# Side-chain changes in a minibinder against a Nocardioides gansuensis DUF6318 domain-containing protein

Target sequence: MTWVRRTASALLALPLLALSACSGEKPEPIMPTESASSSPEASEPAPTPEPWEAKTDDGAVAFVRHWFDLLNVARLEGETEPLLGVSTKDCATCNNVAELAQRLHQPGGIYDSKPWQILQISSPTKYDPPAWQVAVRVLQPAARVKLPDEKKVHETARGRKTLAATFFWRGDQWKMHEVAPVE

Starting binder sequence: MSEIQKMIDELKEDIKTLLKFVLKDTAMSKTLYKMLDELDELKKAGSDDEETLKKVEKIYDKYESIYDLIIGA

Modelled complex:
């Protein structure tokens, strides 16, 4: 009964409507006339830090969103260095999904999927010694996967999963350390 | 054979397939090999009772979670 291999029941899950309010507010300061002698020139505004660059609860949640964005870049484009750059060296899931993404993007490999979508992220739980953990509800789309050296195409079913993400603050940045399923 | 024996054989083949996607000599690969050992012990016991079925289903649930995390990622 519970052995039923999950066939992708392809619900017509189109990635619909990410509405983002964008507010472009960037008046560049324009100094009138600096043609004469050595008047000070206008300074460019300092760049705004990315949301995940703050060591706060909001920064931690933003980091987890950013990590999953980089996961989708690795999965769909084969660009794994950004994901690994925000992961610890001994993150087993991070290393495995990056290596697999590289293999699937070699000639003869197939990775046909939509991006993973975050449905919900919990507030962080903090542990001692310091580690941060969030629960992440994700929508995993159906995917078709073929290793370069094999003829068989493997299929994953569309589904919702809850993951525990455990991460550290090291060297003035967040680093993902563990992503694991929650039962 | 029994239904449970067929389920064990199929799950063993599924885990061997998943090992092709998993980095060698890691905690994850060691977990998958331990699951294969547990299935071998259940197969040798040859029991066809509800307790054995629940143990096999637990291993399947763990396999499915790893499969979705690695291959679905």
């Amino acid at each position: 009964m519970t052995w039923v291999r999950r066939t992708a029941s392809a619900l017509l899950a189109l990635p619909l409507l990410a509405l983002s309010a964008c507010s472009g507010e960037k008046p560049e300061p324009i100094m009138p006339t600096e043609s004469a002698s050595s008047s000070p020139e206008a300074s460019e505004p300092a760049p705004t830090p990315e949301p995940w660059e703050a060591k706060t609860d909001d920064g931690a949640v933003a980091f987890v969103r950013h990590w999953f964005d980089l996961l989708n870049v690795a999965r769909l484009e084969g660009e794994t260095e950004p994901l690994l750059g925000v992961s610890t060296k001994d993150c087993a899931t991070c290393n495995n999904v990056a290596e697999l993404a590289q293999r699937l993007h070699q000639p003869g490999g197939i990775y046909d999927s939509k991006p993973w979508q975050i449905l919900q992220i919990s507030s962080p739980t903090k542990y001692d010694p310091p580690a941060w953990q969030v629960a992440v509800r994700v929508l995993q789309p159906a995917a078709r996967v073929k290793l370069p050296d094999e003829k068989k195409v493997h299929e994953t079913a569309r589904g919702r999963k809850t993951l525990a993400a455990t991460f550290f603050w090291r060297g003035d940045q967040w680093k993902m350390h563990e992503v694991a399923p929650v039962e | 054979m029994s239904e449970i024996q067929k389920m064990i054989d199929e799950l063993k083949e599924d885990i061997k397939t998943l090992l092709k996607f998993v980095l060698k000599d890691t905690a994850m690969s060691k977990t998958l090999y331990k699951m294969l050992d547990e299935l071998d012990e259940l197969k040798k016991a040859g029991s066809d009772d509800e307790e054995t079925l629940k143990k096999v289903e637990k291993i399947y649930d763990k396999y499915e979670s790893i499969y979705d995390l690695i291959i679905g990622a």

The 73-residue, three-helix binder began against a site spanning the target's helical residues A92 to R103, strand residues including V145 and H154 to T156, and loop residues W3, W116 and E150. All structures and effects on binding described here came from calculation, not experiment. Each variant was made from the best design so far and compared with it.

## Variant 1

L11→F and K20→I, both in helix 1, were predicted to diminish binding. Binder L11 had rested on target W3, while K20 had formed a salt bridge with target E150 and a backbone hydrogen bond to R103. Isoleucine cannot supply that charge, and phenylalanine needs more room than leucine. The variant could not be placed reliably on the target, so either explanation remained tentative. Both changes were dropped.

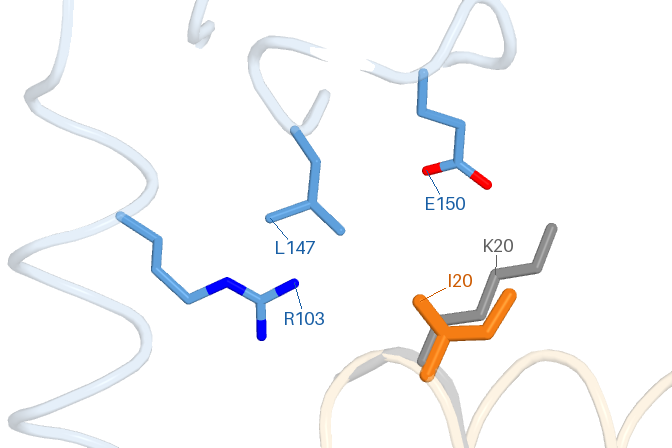
K20→I near target R103, L147 and E150, with the old side chain gray, the new one orange and target residues blue. Here and below, any dashes link polar atoms that lie close in one sampled model; only those that persist from model to model count as bonds in the text.

## Variant 2

Combining F21→W in helix 1 with G72→A in helix 3 was predicted to diminish binding sharply. Binder F21 had nestled among target L100, V145, L147 and H154, and the G72 backbone had hydrogen-bonded to target W116. Added bulk may have crowded either position, but no dependable pose emerged to show this. Neither change was kept.

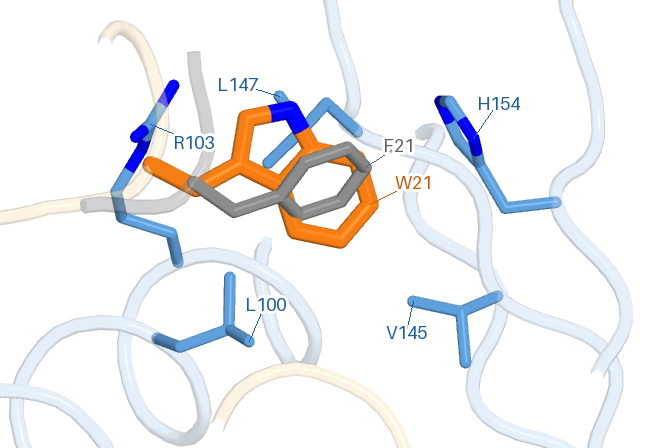
F21→W beside target L100, V145, L147 and H154.

## Variant 3

D14→E and T17→D, in helix 1, were predicted to boost binding. Binder T17 had only grazed target H154, whereas D17 hydrogen-bonded to it and formed a salt bridge with target K152. These gains plausibly outweighed the nearby negative charge of target E150. Position 14 had no steady contact before or after, although its contribution was not isolated. Both changes were carried forward.

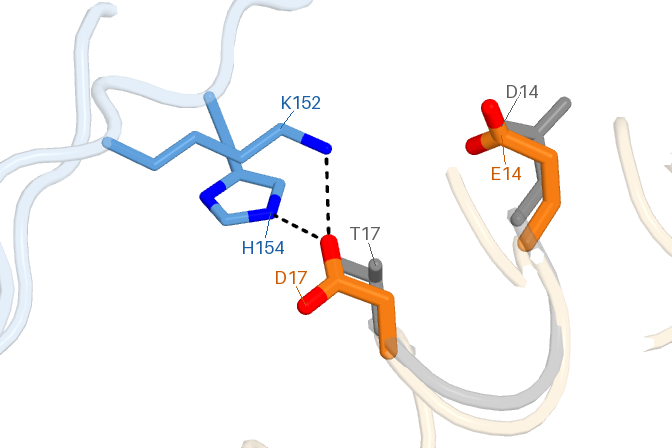
T17→D and D14→E, with target K152 and H154.

## Variant 4

A large boost in binding was predicted for T26→N, in the loop after helix 1, with M28→L in helix 2. Both original residues had only brushed the target's helix. Binder N26 now packed against target A92 and hydrogen-bonded to its backbone, while L28 settled against A92 and N96. A polar anchor beside a compact hydrophobic side chain appeared to suit this surface. The pair joined the best design so far.

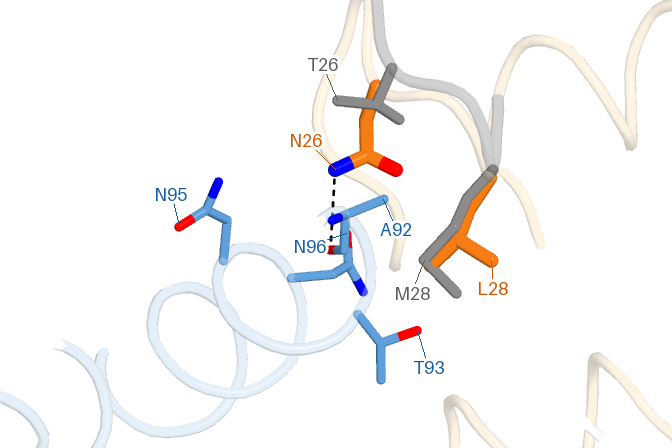
M28→L and T26→N alongside target A92, T93, N95 and N96.

## Variant 5

E57→D with Y63→V, both in helix 3, was predicted to diminish binding. The shorter D57 lost the contact that binder E57 had made with target W3, while V63 gained one with target M1. Elsewhere, binder D17 and Y67 lost their interactions with target H154, suggesting that the interface had shifted. The pair was discarded.

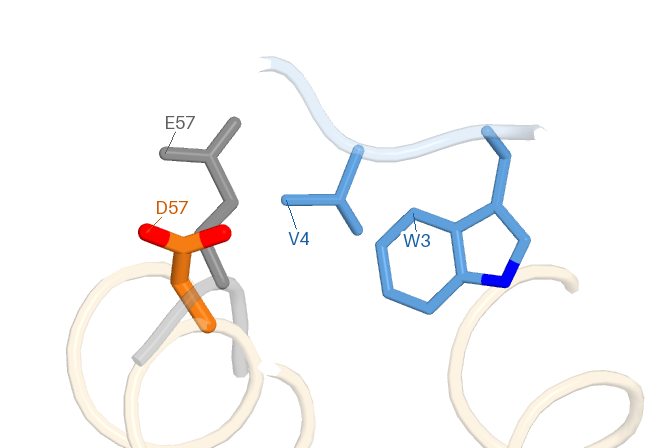
E57→D near target W3 and V4.

## Variant 6

Predicted binding stayed about level with E14→Q in helix 1 and I71→L in helix 3. Binder position 14 remained peripheral. I71 had packed against target V145, H154 and T156, whereas leucine retained only H154. A new salt bridge between binder D61 and target R6 may have compensated. Neither change was adopted.

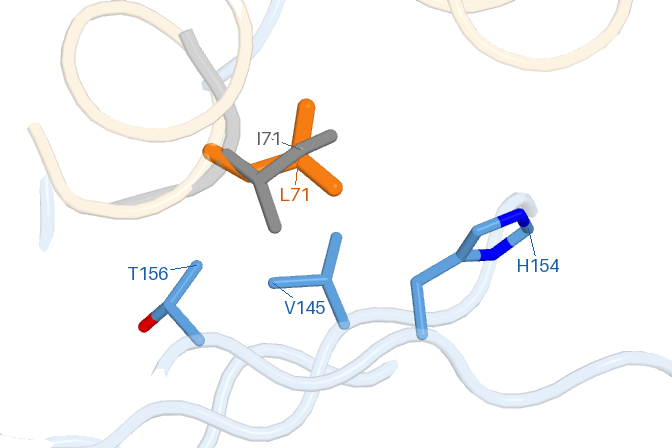
I71→L with target V145, H154 and T156.

## Variant 7

F21→D in helix 1 and A73→Q at the binder's C-terminus were predicted to diminish binding greatly. Aspartate kept only target L147 from the ring's packing partners and brought negative charge close to target E150. Binder D17 also lost its bonds to target K152 and H154. Q73 kept the terminal backbone hydrogen bonds but packed on target R75 instead of W116. Putting a charge on the hydrophobic patch seemed the likelier cause, and both changes were dropped.

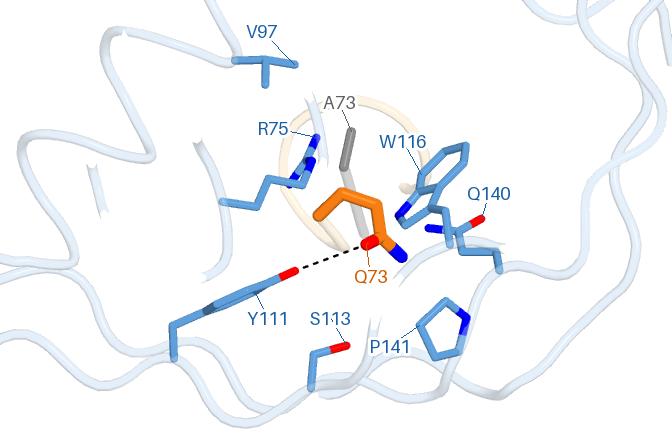
A73→Q among target R75, Y111, W116 and Q140.

## Variant 8

With E10→Q in helix 1 and I70→H in helix 3, predicted binding diminished steeply. Binder position 10 stayed against target T2. I70 had lightly touched target N96 and L100, while histidine packed on and hydrogen-bonded to T93. Meanwhile, binder F21 lost its backbone bond to target N96 and its packing on V145, and L28 left target A92. The new ring may have displaced these neighbours. The variant was set aside.

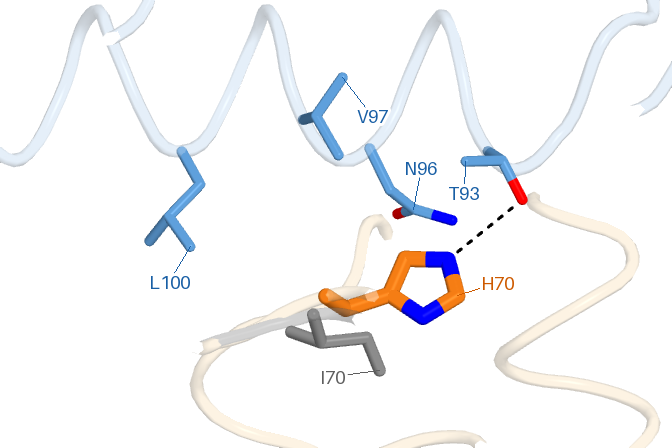
I70→H next to target T93, N96, V97 and L100.

## Variant 9

Q5→E in helix 1 and L23→I in the following loop left predicted binding essentially unchanged. Binder position 5 had no steady target contact in either form. Like leucine, I23 packed along target N95, N96 and E99 and kept the backbone hydrogen bond to N96, suggesting that either shape fitted. The best design so far stood.

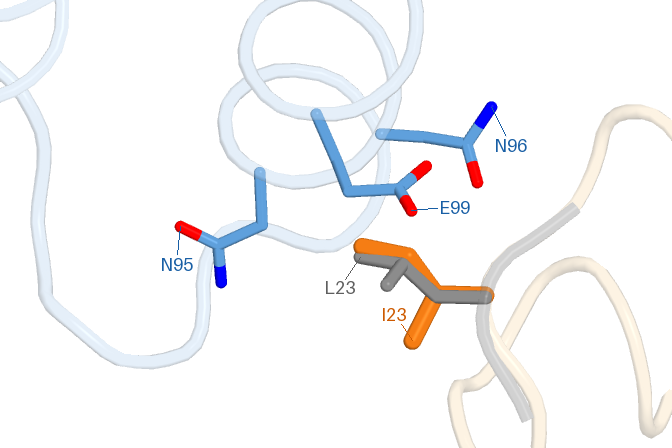
L23→I against target N95, N96 and E99.

## Variant 10

L23→I, this time with I66→L in helix 3, was predicted to boost binding. Binder I23 again preserved the leucine's contacts. L66 just reached target P181, where I66 had made no steady contact, and the binder's G72 backbone gained a hydrogen bond to target Y111. Comparison with variant 9 pointed toward I66→L, perhaps through better seating of helix 3, though it was never tried alone. Both changes were kept.

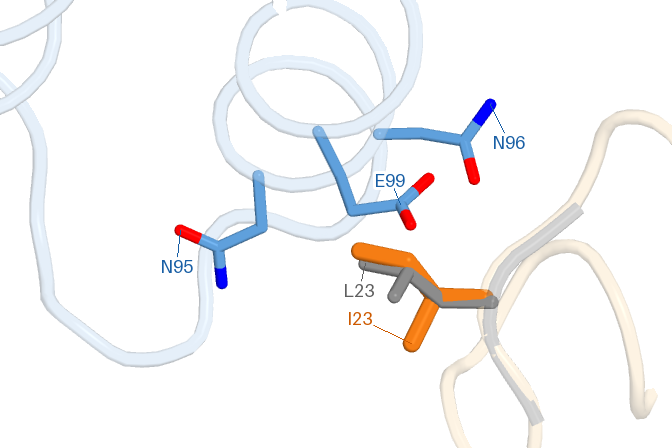
L23→I with target N95, N96 and E99.

## Variant 11

D17→H in helix 1 and N26→H in the loop were predicted to diminish binding substantially. Binder H17 had no steady contact, giving up the salt bridge to target K152 and the hydrogen bond to H154. H26 still packed on target A92 but no longer bonded to its backbone. Binder Y67 and I71 also left target H154. Histidine apparently could not reproduce either polar anchor, and neither change was retained.

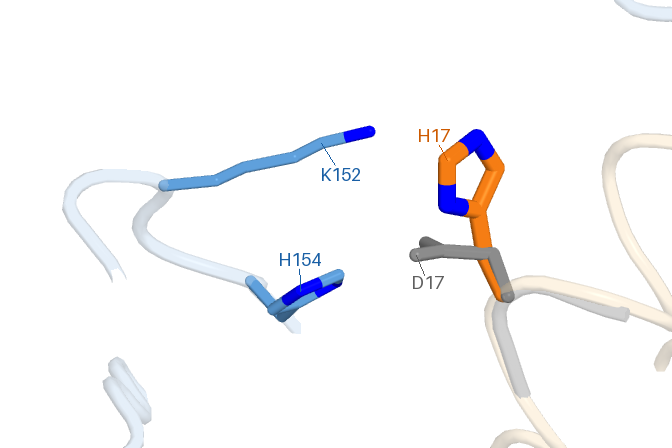
D17→H near target K152 and H154.

## Variant 12

The helix 3 changes S65→W and G72→E were predicted to diminish binding markedly. Binder W65 packed on target P181, as serine had. E72 gained a salt bridge to target R75 and a hydrogen bond to T156, but lost glycine's backbone bonds to R75 and Y111. Binder Y67 also came away from target E155. The new side-chain bonds may have been a poor trade for close backbone contact, so far as this discarded pair could show.

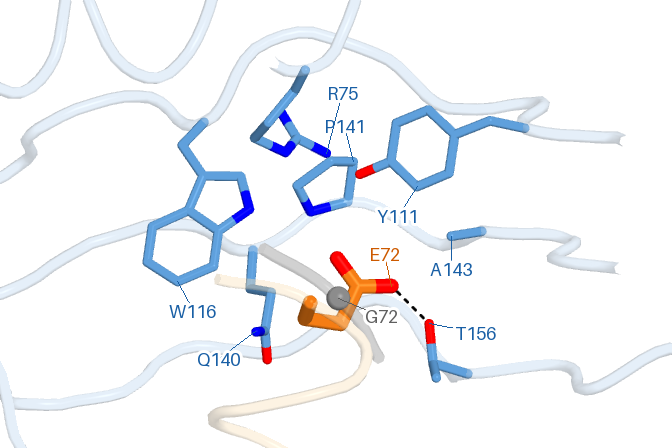
G72→E among target R75, Y111, W116, Q140 and T156.

## Variant 13

Little difference in binding was predicted for I4→T with D17→E, both in helix 1. Binder position 4 stayed clear of the target. E17 hydrogen-bonded to and packed on target H154, losing both the K152 salt bridge and the unfavourable approach to E150. Those losses may have cancelled, and that salt bridge appeared dispensable. The changes were not adopted.

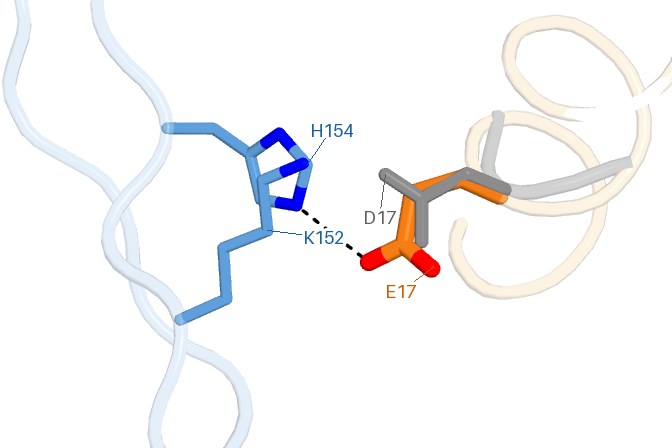
D17→E beside target K152 and H154.

## Variant 14

E14→R in helix 1 and V56→T in helix 3 had no clear effect on predicted binding. Binder E14 had by now paired with target R5; arginine lost that salt bridge, but binder D68 formed one with R5 instead. T56 only skimmed target W3, on which valine had packed. This edge of the interface seemed adaptable, and the best design so far was retained.

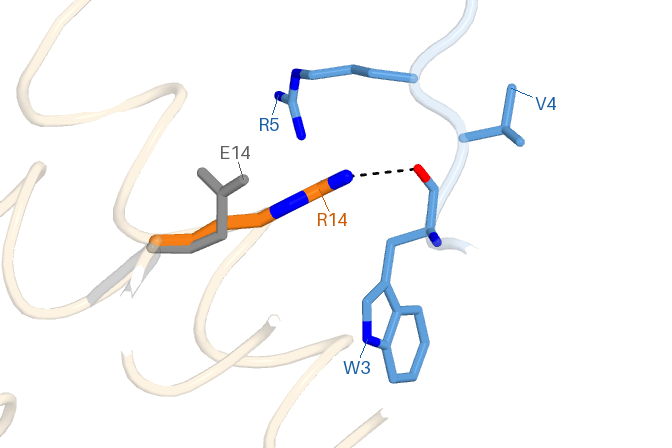
E14→R near target W3, V4 and R5.

## Variant 15

Making E3→M and F21→R in helix 1 was predicted to diminish binding. Binder position 3 had only glancing contact either way. R21 formed a salt bridge with target E150 and a hydrogen bond to H154, but abandoned L100, V145 and L147, and binder D17 lost its own bond to H154. The polar gains apparently did not replace the ring's hydrophobic packing. Both changes were dropped.

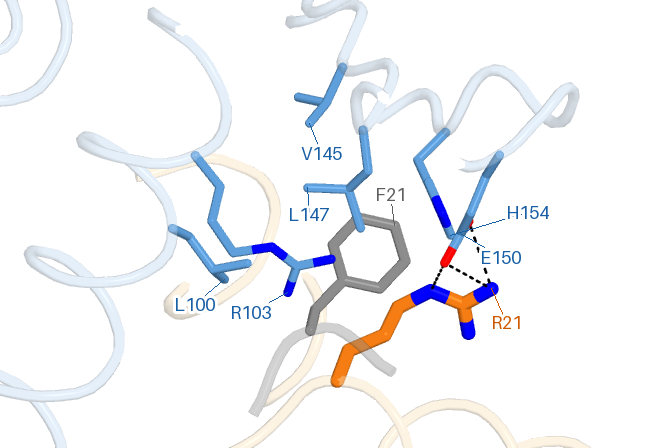
F21→R with target L100, V145, L147, E150 and H154.

## Variant 16

Y67→A in helix 3 with A73→D at the C-terminus was predicted to diminish binding heavily. Binder Y67 had lain across target H154, E155 and T156 and hydrogen-bonded to the E155 backbone; alanine made no steady contact. D73 touched target T156, giving up the bond to Y111 and the packing on W116. Either loss could have been costly, and the pair was discarded.

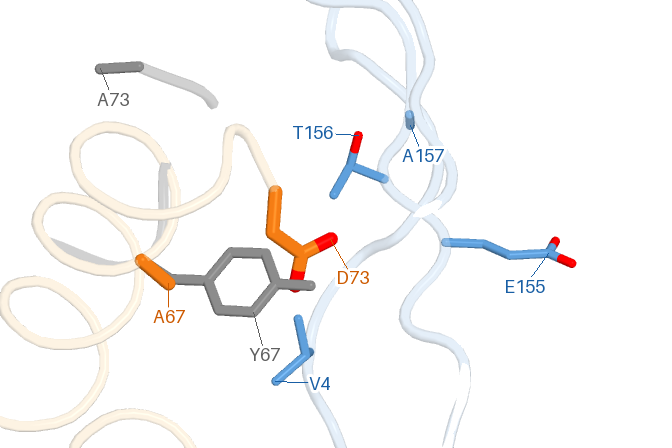
A73→D and Y67→A near target E155 and T156, with the old binder laid onto the new pose.

## Variant 17

L66→F in helix 3 and the terminal A73→F left predicted binding much as it was. Binder F66 packed more fully on target P181. F73 reached beyond target W116 into a hydrophobic pocket lined by the target's W67, F68, L71, V97, L163 and V179. The contacts did not explain why this extra packing brought no gain. Neither change was carried forward.

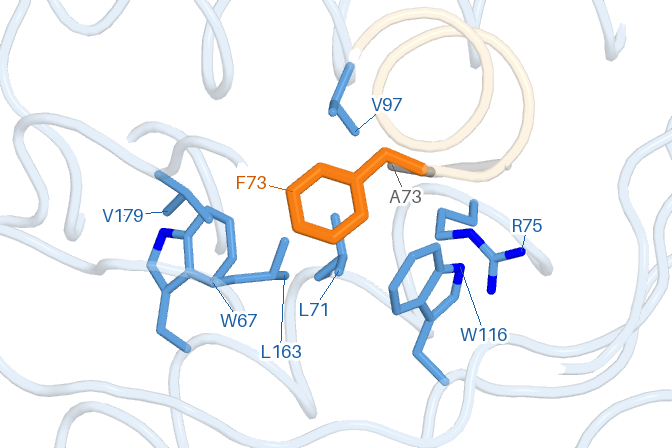
A73→F among target W67, L71, V97, W116, L163 and V179.

## Variant 18

E14→D in helix 1 with the terminal A73→M was predicted to leave binding about the same. Binder D14 lost the salt bridge to target R5. M73 entered the pocket formed by target F68, L71, V97, W116 and V179, while its backbone bonded to R75 instead of Y111. Filling the pocket again gave no net advantage, and the changes were not kept.

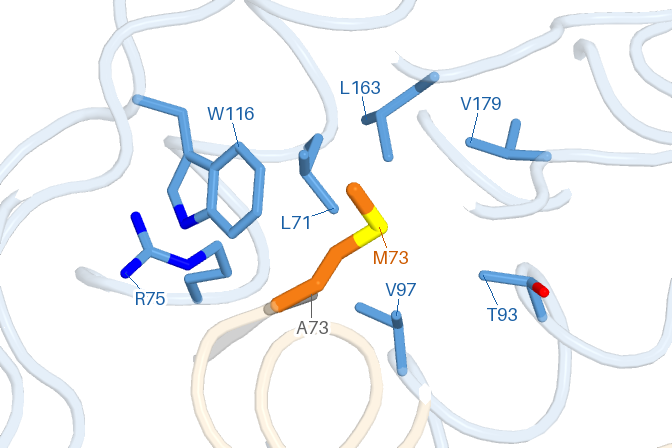
A73→M among target L71, V97, W116 and V179.

## The best design and what the target favored

Variant 10 was the best overall, carrying D14→E, T17→D, L23→I, T26→N, M28→L and I66→L. It was predicted to boost binding greatly over the start, with a confidently modelled interface.

Final binder sequence: MSEIQKMIDELKEEIKDLLKFVIKDNALSKTLYKMLDELDELKKAGSDDEETLKKVEKIYDKYESLYDLIIGA

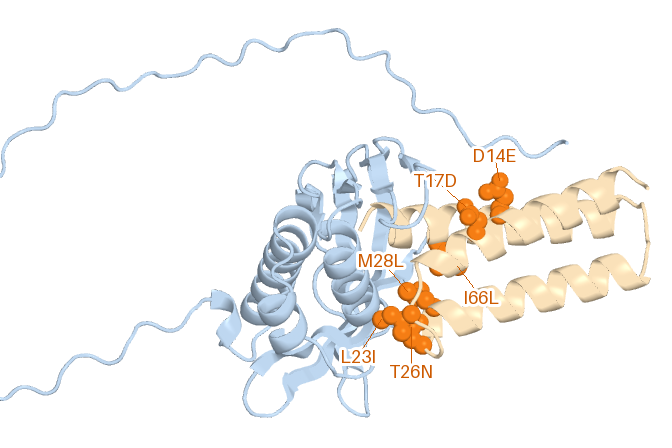
The whole final complex, with the target pale blue, the binder pale orange and side chains that differ from the start as orange spheres.

Because changes came in pairs, preferences at single positions were inferred. The predictions favored phenylalanine at binder position 21, against target L100, V145 and L147, and tyrosine at 67, along the target's H154 to T156 strand. They favored an acid at 17, bonded to target H154, with lysine at 20 facing target E150. Along the target's helix, they favored leucine or isoleucine at binder position 23, asparagine at 26 and leucine at 28.

Toward the binder's C-terminus, the predictions favored leucine or phenylalanine at 66 and glycine at 72, whose backbone bonded to target R75, Y111 and W116. Position 73 accepted alanine or a larger hydrophobic residue, and position 14 tolerated either charge. The changes to avoid, on these predictions, were charge or extra bulk at 21, histidine at 17, 26 or 70, loss of the ring at 67, a side chain at 72 and a polar residue at 73.